# A minibinder against halocyanin

The starting design was a 65-residue helical minibinder aimed at halocyanin, a blue copper protein from Halobacteria.

Target sequence: MERRVFLRAAAPTAAVGLAGCIGSSTPTDYDVGMGAKEFRPETLEVTAGTTVTWLNTNKQGHSVTAYEDALPDGADYFASGGFDSEQAARDDWSDSSGGTMFEGQTFEHTFEVPGEYPYFCIPHERGGMAGTVVVTAETGTASETTTTN

Starting binder: QYYRDYLRYLFGYDDEFFREFERYIERRHPDKAEFLRQNADNWEEYRRVYNRLLAEFNREEAAAQ

The predicted pose of the binder on its target:
């Protein structure tokens, strides 16, 4: 299964031209950076249907793990590593550091249900490494106005 | 130990973090603190016990009080 994840995940669109990319990384598009014990931005506001991409921009290992009991009703759980519950994510991290993202790795999730989605980094939870995605049902995107006439 | 240095490299934990963590283990799990001291040669079991304690410690307990 080579769908995508590789042709695009490591070196998406940008600079895929032959010049300039020899031996160096291309820019990776992302919405939330994972820095030294922080998510940047800490709070991200998006509209429902948005796919959010996290990128570890830091040499430390980090994870993205949703606080399950705080998610909106009907929302899909998310955790780096693909776990279906907070306990599964925490258990696997305890067993094998599962869900850890290393520098340059990405994780994506598509948010469909409006609400607040708090999440955290397992190894740095005590240090306060947490963030929130705020998902709105707002519809006033500029493209709708311009094109739908 | 090697495992502390590994975790320091991987997750950026500093000396103060490990001091707090070791105090936590002694206070909340003195039997496991002793187990870890006595089983440093049993790498698989040492790592499992250490990681579970670390995960518990990282989860933050302030809300319990």
């Amino acid at each position: 299964m080579e769908r995508r994840v590789f042709l695009r995940a490591a070196a998406p669109t940008a600079a895929v031209g032959l010049a300039g990319c020899i031996g160096s990384s291309t820019p990776t598009d992302y919405d939330v950076g994972m820095g030294a014990k922080e998510f940047r931005p800490e709070t991200l506001e998006v509209t429902a249907g948005t796919t959010v991409t996290w990128l570890n921009t830091n040499k430390q290992g980090h994870s993205v793990t949703a606080y399950e009991d705080a998610l909106p009703d009907g929302a899909d759980y998310f955790a780096s590593g693909g776990f279906d519950s907070e306990q599964a994510a925490r258990d696997d991290w305890s067993d094998s550091s599962g869900g850890t993202m290393f520098e340059g790795q990405t994780f994506e999730h598509t948010f469909e249900v409006p609400g607040e989605y708090p999440y955290f980094c397992i190894p740095h939870e005590r240090g306060g490494m947490a963030g929130t995605v705020v998902v709105t049902a707002e519809t006033g995107t500029a493209s709708e106005t311009t094109t739908t006439n | 130990q090697y495992y502390r240095d590994y975790l320091r490299y991987l997750f950026g934990y500093d000396d103060e973090f490990f001091r707090e963590f070791e105090r936590y283990i002694e206070r909340r799990h003195p039997d496991k603190a002793e187990f870890l001291r006595q089983n440093a040669d049993n790498w698989e079991e040492y790592r499992r016990v250490y990681n579970r304690l670390l995960a518990e410690f990282n989860r933050e307990e302030a809300a319990a009080q």

The binder's first helix set Leu10 against the target's Phe102, and Phe11 among the target's Gly61, Trp93, Thr100, Pro123 and His124. Its fourth helix ran past the target's Arg90, Trp93 and Ser94 and reached Arg126.

All structures and effects here were computed, and none was confirmed by experiment. Each round edited the incumbent, the best design up to that point, and edits were carried forward only where stated.

## The two contacting helices

Round 1 put valine in place of Asn58, which hydrogen-bonded to the backbones of the target's Pro123 and Arg126. What came of it was a large improvement in predicted binding, and the variant became the incumbent. Val58 kept only the backbone bond to Arg126, while binder Ala55 gained contact with the target's Ser94 and binder Arg59 bonded to its Gln87. A compact nonpolar side chain probably seated the helix better.

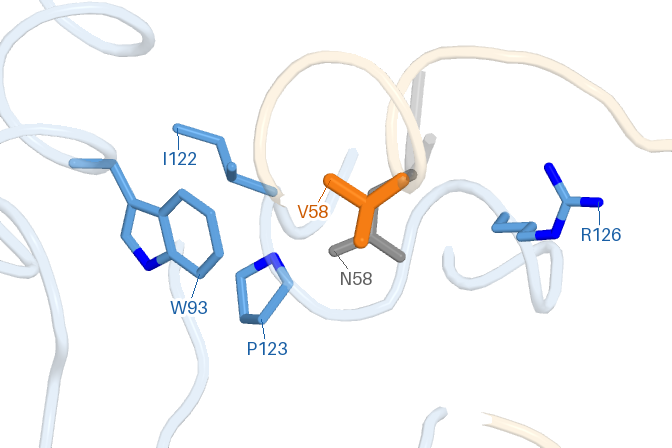
Valine (orange) in place of Asn58 (gray), with target residues Trp93, Ile122, Pro123 and Arg126 in blue. Dashes in these pictures mark polar contacts in a single prediction; the text counts only contacts that most of the models share.

Round 2 tried glutamine in place of Leu10, which lay against the target's Phe102 and shared a backbone hydrogen bond with its Gly61. The predicted consequence was weakened binding. Gln10 kept both contacts, so the cause was unclear. Elsewhere, binder Arg59 lost its bond to the target's Gln87, and binder Glu60 approached the like-charged target residue Glu125.

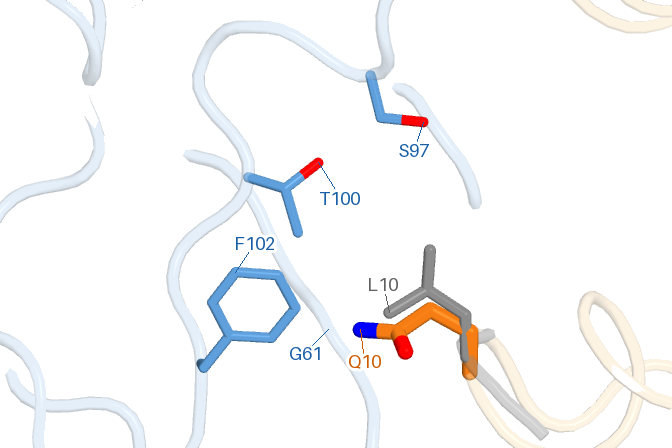
Glutamine in place of Leu10, near the target's Gly61 and Phe102.

Round 3 placed phenylalanine in place of Arg59, which formed a salt bridge with the target's Glu86, bonded to Gln87 and rested on Arg90 despite their shared charge. In this binder, the edit sharply reduced modelled binding. Phe59 touched the target's Arg90, Trp93 and Ile122, but the polar links vanished, as did binder Val58's bond to the target's Arg126. The added packing apparently could not repay those losses.

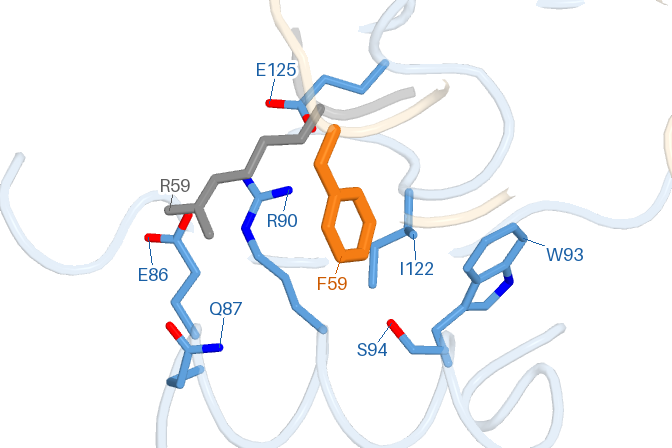
Phenylalanine in place of Arg59, with the target's Glu86, Gln87, Arg90 and Trp93.

Round 4 introduced alanine in place of Phe11, which nestled against the target's Gly61, Trp93 and Pro123 and made a backbone bond to His124. The result was a steep decline in predicted binding. The variant could not be placed reliably on the target, suggesting that the ring had anchored the interface.

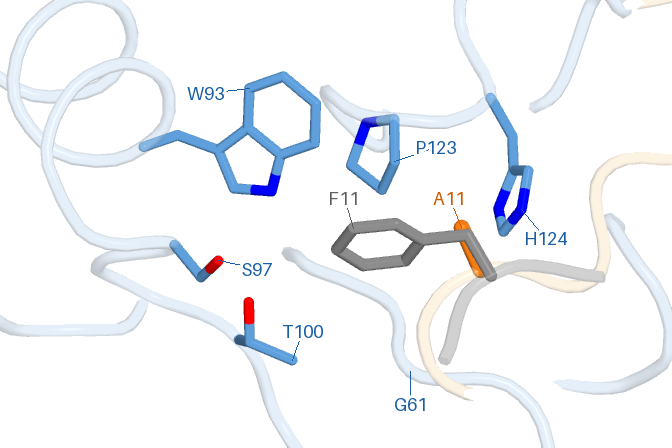
Alanine in place of Phe11, among the target's Gly61, Trp93, Pro123 and His124.

## The tail beside Glu125

Round 5 put leucine in place of Glu60, a loop residue that only grazed the target's Arg126. The computed consequence was strengthened binding, and this became the incumbent. Leu60 lay against the target's Glu125 and made a backbone hydrogen bond to it. Removing a negative charge may have let the tail settle beside that acidic residue.

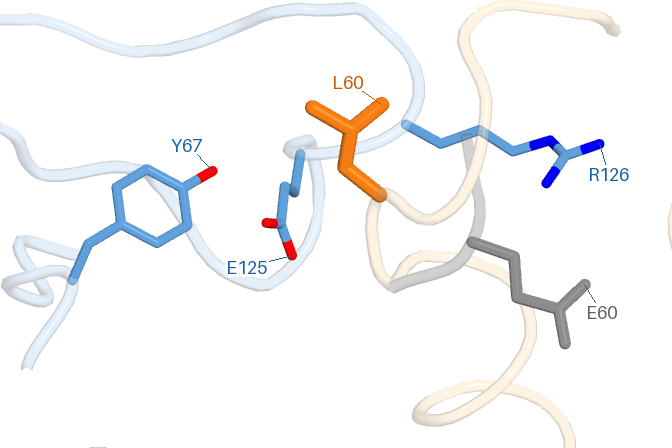
Leucine in place of Glu60, beside the target's Glu125 and Arg126.

## Around Trp93, Pro123 and Arg126

Round 6 combined tryptophan in place of Phe11, leucine in place of Tyr13 and methionine in place of Ala55. Phe11 sat between the target's Gly61, Trp93 and Pro123, Tyr13 touched and hydrogen-bonded to Pro123, and Ala55 met Trp93 and Ser94. Together the edits greatly reduced predicted binding. No dependable pose emerged. Crowding or the missing tyrosine hydroxyl might have contributed, but no edit could be singled out.

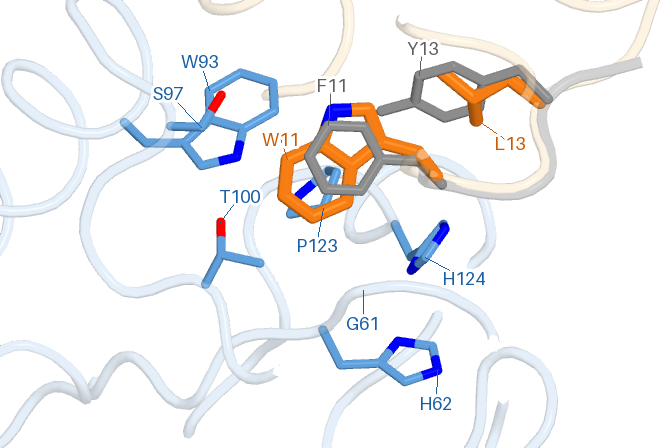
Tryptophan in place of Phe11 and leucine in place of Tyr13, near the target's Trp93, Pro123 and His124.

Round 7 tried glutamine in place of Phe57, which leaned on the target's Arg126 and bonded to it through the backbone. A large decline in modelled binding followed. The binder shifted, bringing Gln57 to the target's Gln87 and Arg90 and breaking binder Val58's bond to Arg126. Aromatic rings pair well with arginine, and this one probably helped hold the helix in position.

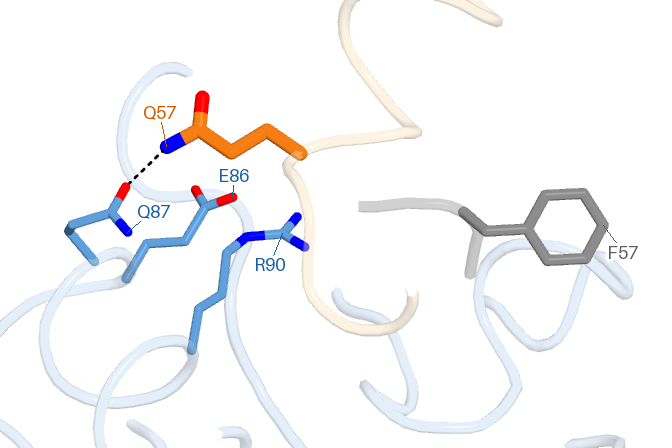
Glutamine in place of Phe57, with the binders superimposed beside the target's Glu86, Gln87 and Arg90.

Round 8 brought serine in place of Phe11, threonine in place of Arg52 and glutamate in place of Phe57. The two rings contacted the target's Trp93–Pro123 patch and Arg126 respectively, while Arg52 just brushed its Ser94. The predicted consequence was greatly weakened binding. The binder's position became uncertain, plausibly because both rings were gone, although the three effects could not be separated.

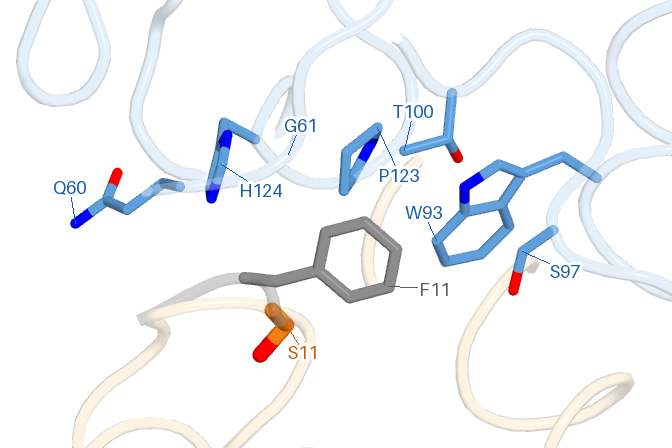
Serine in place of Phe11, with the binders superimposed near the target's Gly61, Trp93 and Pro123.

Round 9 put isoleucine in place of Val58, whose backbone bonded to that of the target's Arg126. This edit reduced computed binding. Ile58 reached the target's Trp93 and Pro123 but lost the backbone bond. Even one extra carbon may have pushed the two backbones apart.

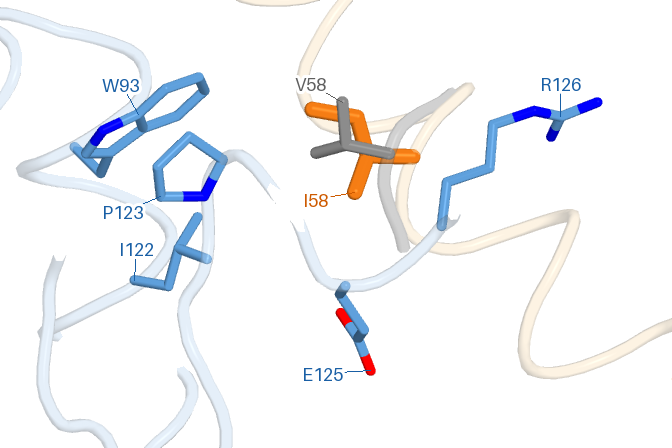
Isoleucine in place of Val58, with the target's Trp93, Pro123 and Arg126.

Round 10 combined tyrosine in place of Asn51, proline in place of Ala55 and glutamate in place of Val58. On the target, the old residues had respectively skimmed Ser94, touched Trp93 and Ser94, and bonded to Arg126. The outcome was a steep decline in predicted binding, with no trustworthy pose. Proline disrupts helices and charge is costly to bury, but neither explanation was tested alone.

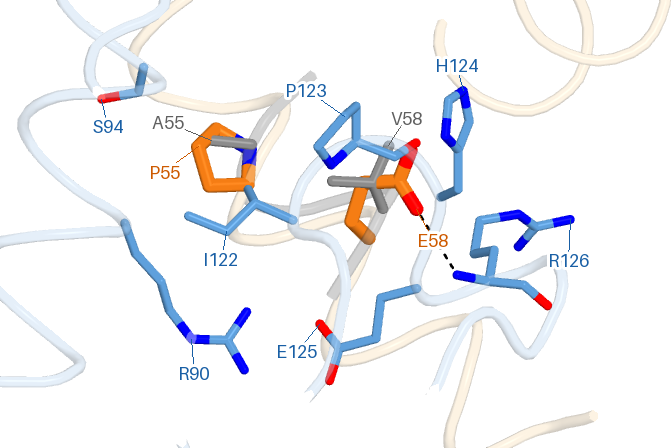
Glutamate in place of Val58 and proline in place of Ala55, near the target's Ser94, Ile122, Pro123 and Arg126.

## The rim of the site

Round 11 introduced arginine in place of Leu10, glutamine in place of Asn51 and proline in place of Glu61. Leu10 contacted the target's Gly61 and Phe102, Asn51 scarcely reached its Ser94, and binder Glu61 had no stable partner. The modelled consequence was strengthened binding, and all three edits entered the incumbent.

Arg10 kept leucine's contacts, and Pro61 grazed the target's Arg126. Gln51 lay against the target's Trp93 and hydrogen-bonded to its backbone and to Ser97. Arg126 gained a salt bridge with binder Glu20 and contact with binder Ala62, though it lost its backbone bond with binder Phe57. Glutamine's longer reach may have helped, but the gain belonged to the set.

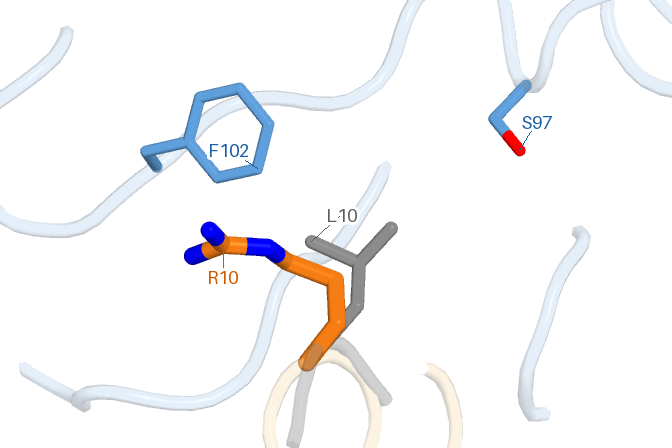
Arginine in place of Leu10, beside the target's Ser97 and Phe102.

## The Pro123 patch and its neighbours

Round 12 put alanine in place of Phe11 in the new incumbent, where the ring touched the target's Gly61, Trp93, Thr100 and Pro123. In this binder, the edit sharply reduced predicted binding. Ala11 retained only the backbone bond to the target's His124, which suggested that the ring's packing was what mattered.

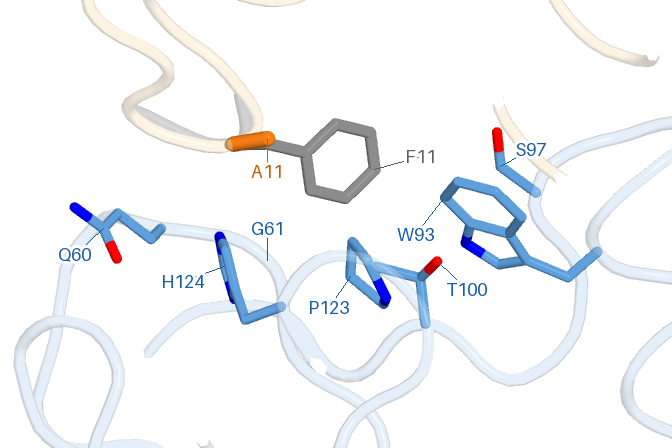
Alanine in place of Phe11, among the target's Gly61, Trp93, Thr100, Pro123 and His124.

Round 13 tried glutamate in place of Gly12, a loop residue whose backbone bonded to the target's Lys37. It brought a large decline in computed binding, and no reliable arrangement was found. The turn may have needed glycine's backbone freedom or had no room for a side chain.

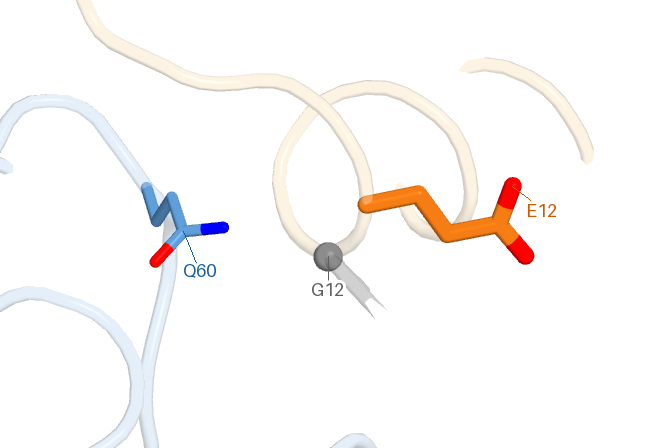
Glutamate in place of Gly12, next to the target's Gln60.

Round 14 put phenylalanine in place of Val58, which now touched the target's Ile122 as well as bonding to Arg126. The predicted consequence was greatly weakened binding. Phe58 contacted the target's Trp93, Ile122 and Pro123, but the backbone bond disappeared and binder Ala55 parted from Trp93. As with isoleucine, extra bulk seemed to prop the helix away.

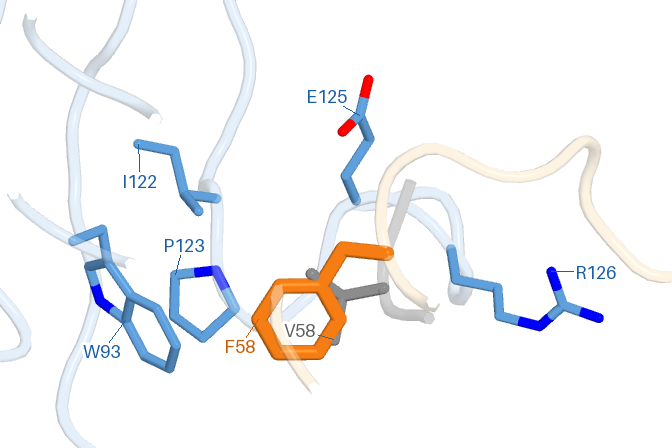
Phenylalanine in place of Val58, with the target's Trp93, Ile122, Pro123 and Arg126.

Round 15 introduced asparagine in place of Phe11, the ring lodged among the target's Gly61, Trp93, Thr100 and Pro123. This edit heavily reduced modelled binding and left the pose unresolved. A small polar amide was presumably a poor match for that largely nonpolar patch.

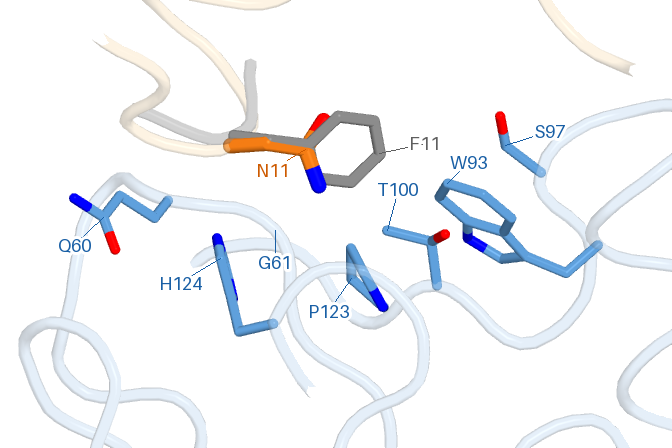
Asparagine in place of Phe11, with the binders superimposed near the target's Trp93, Thr100 and Pro123.

Round 16 tried methionine in place of Phe57, which rested on the target's Arg126. The result was a decline in predicted binding. Met57 still touched Arg126, but binder Val58 lost contact with the target's Ile122. A flexible nonpolar chain appeared to replace the ring only in part, though it cost less than glutamine had earlier.

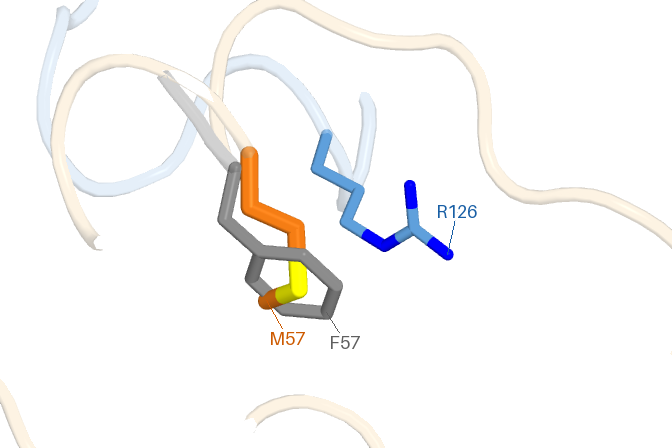
Methionine in place of Phe57, beside the target's Arg126.

Round 17 combined histidine in place of Tyr3, leucine in place of Phe11 and leucine in place of Pro61. Tyr3 and Pro61 lightly touched the target's Ser97 and Arg126 respectively, while Phe11 occupied the patch by Pro123. The computed consequence was greatly weakened binding. The binder adopted a different pose, with Leu11 on the target's Arg90, Leu61 on Arg126 and His3 lacking a lasting contact. Losing the ring was a likely cause, though it was not isolated here.

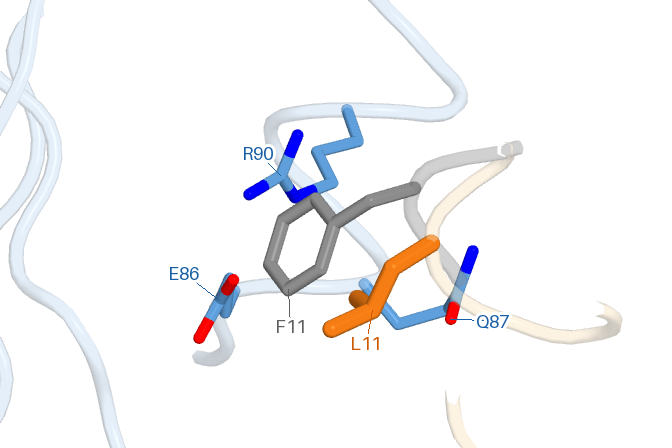
Leucine in place of Phe11, with the binders superimposed beside the target's Glu86, Gln87 and Arg90.

## The resulting complex

The best design overall came from round 11 and carried Arg10, Gln51, Val58, Leu60 and Pro61. Its predicted binding was far better than the starting design's, and its interface was modelled with confidence.

Final binder: QYYRDYLRYRFGYDDEFFREFERYIERRHPDKAEFLRQNADNWEEYRRVYQRLLAEFVRLPAAAQ

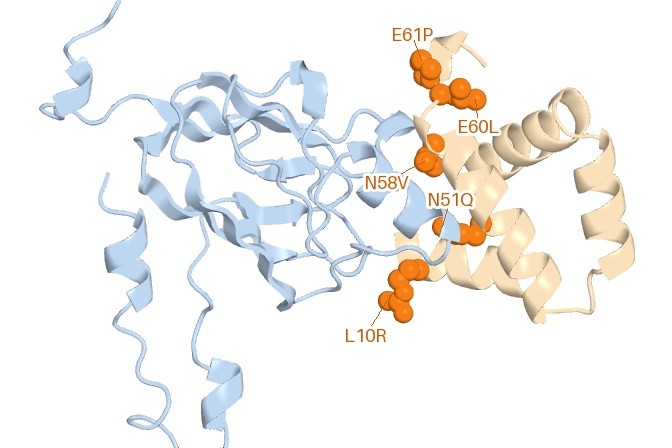
The whole final complex, with the target pale blue, the binder pale orange and side chains that differ from the start as orange spheres.

## What halocyanin wanted from a binder

The predictions favored phenylalanine at binder position 11, against the target's Gly61, Trp93, Thr100 and Pro123, followed by glycine at 12. On the fourth helix they favored an aromatic ring at 57 against the target's Arg126, and a compact valine at 58 that allowed the backbones to bond. Arginine beat phenylalanine at 59, although its salt bridge was absent from the final model. At 60, leucine beat glutamate near the target's Glu125. Arg10, Gln51 and Pro61 were supported only as a group.

The predictions argued against small or polar residues at binder position 11, glutamate at 12, glutamine at 10, removing the ring at 57 and enlarging 58. Added nonpolar contact at 58 or 59 did not improve modelled binding when it came at the expense of the backbone bond to the target's Arg126.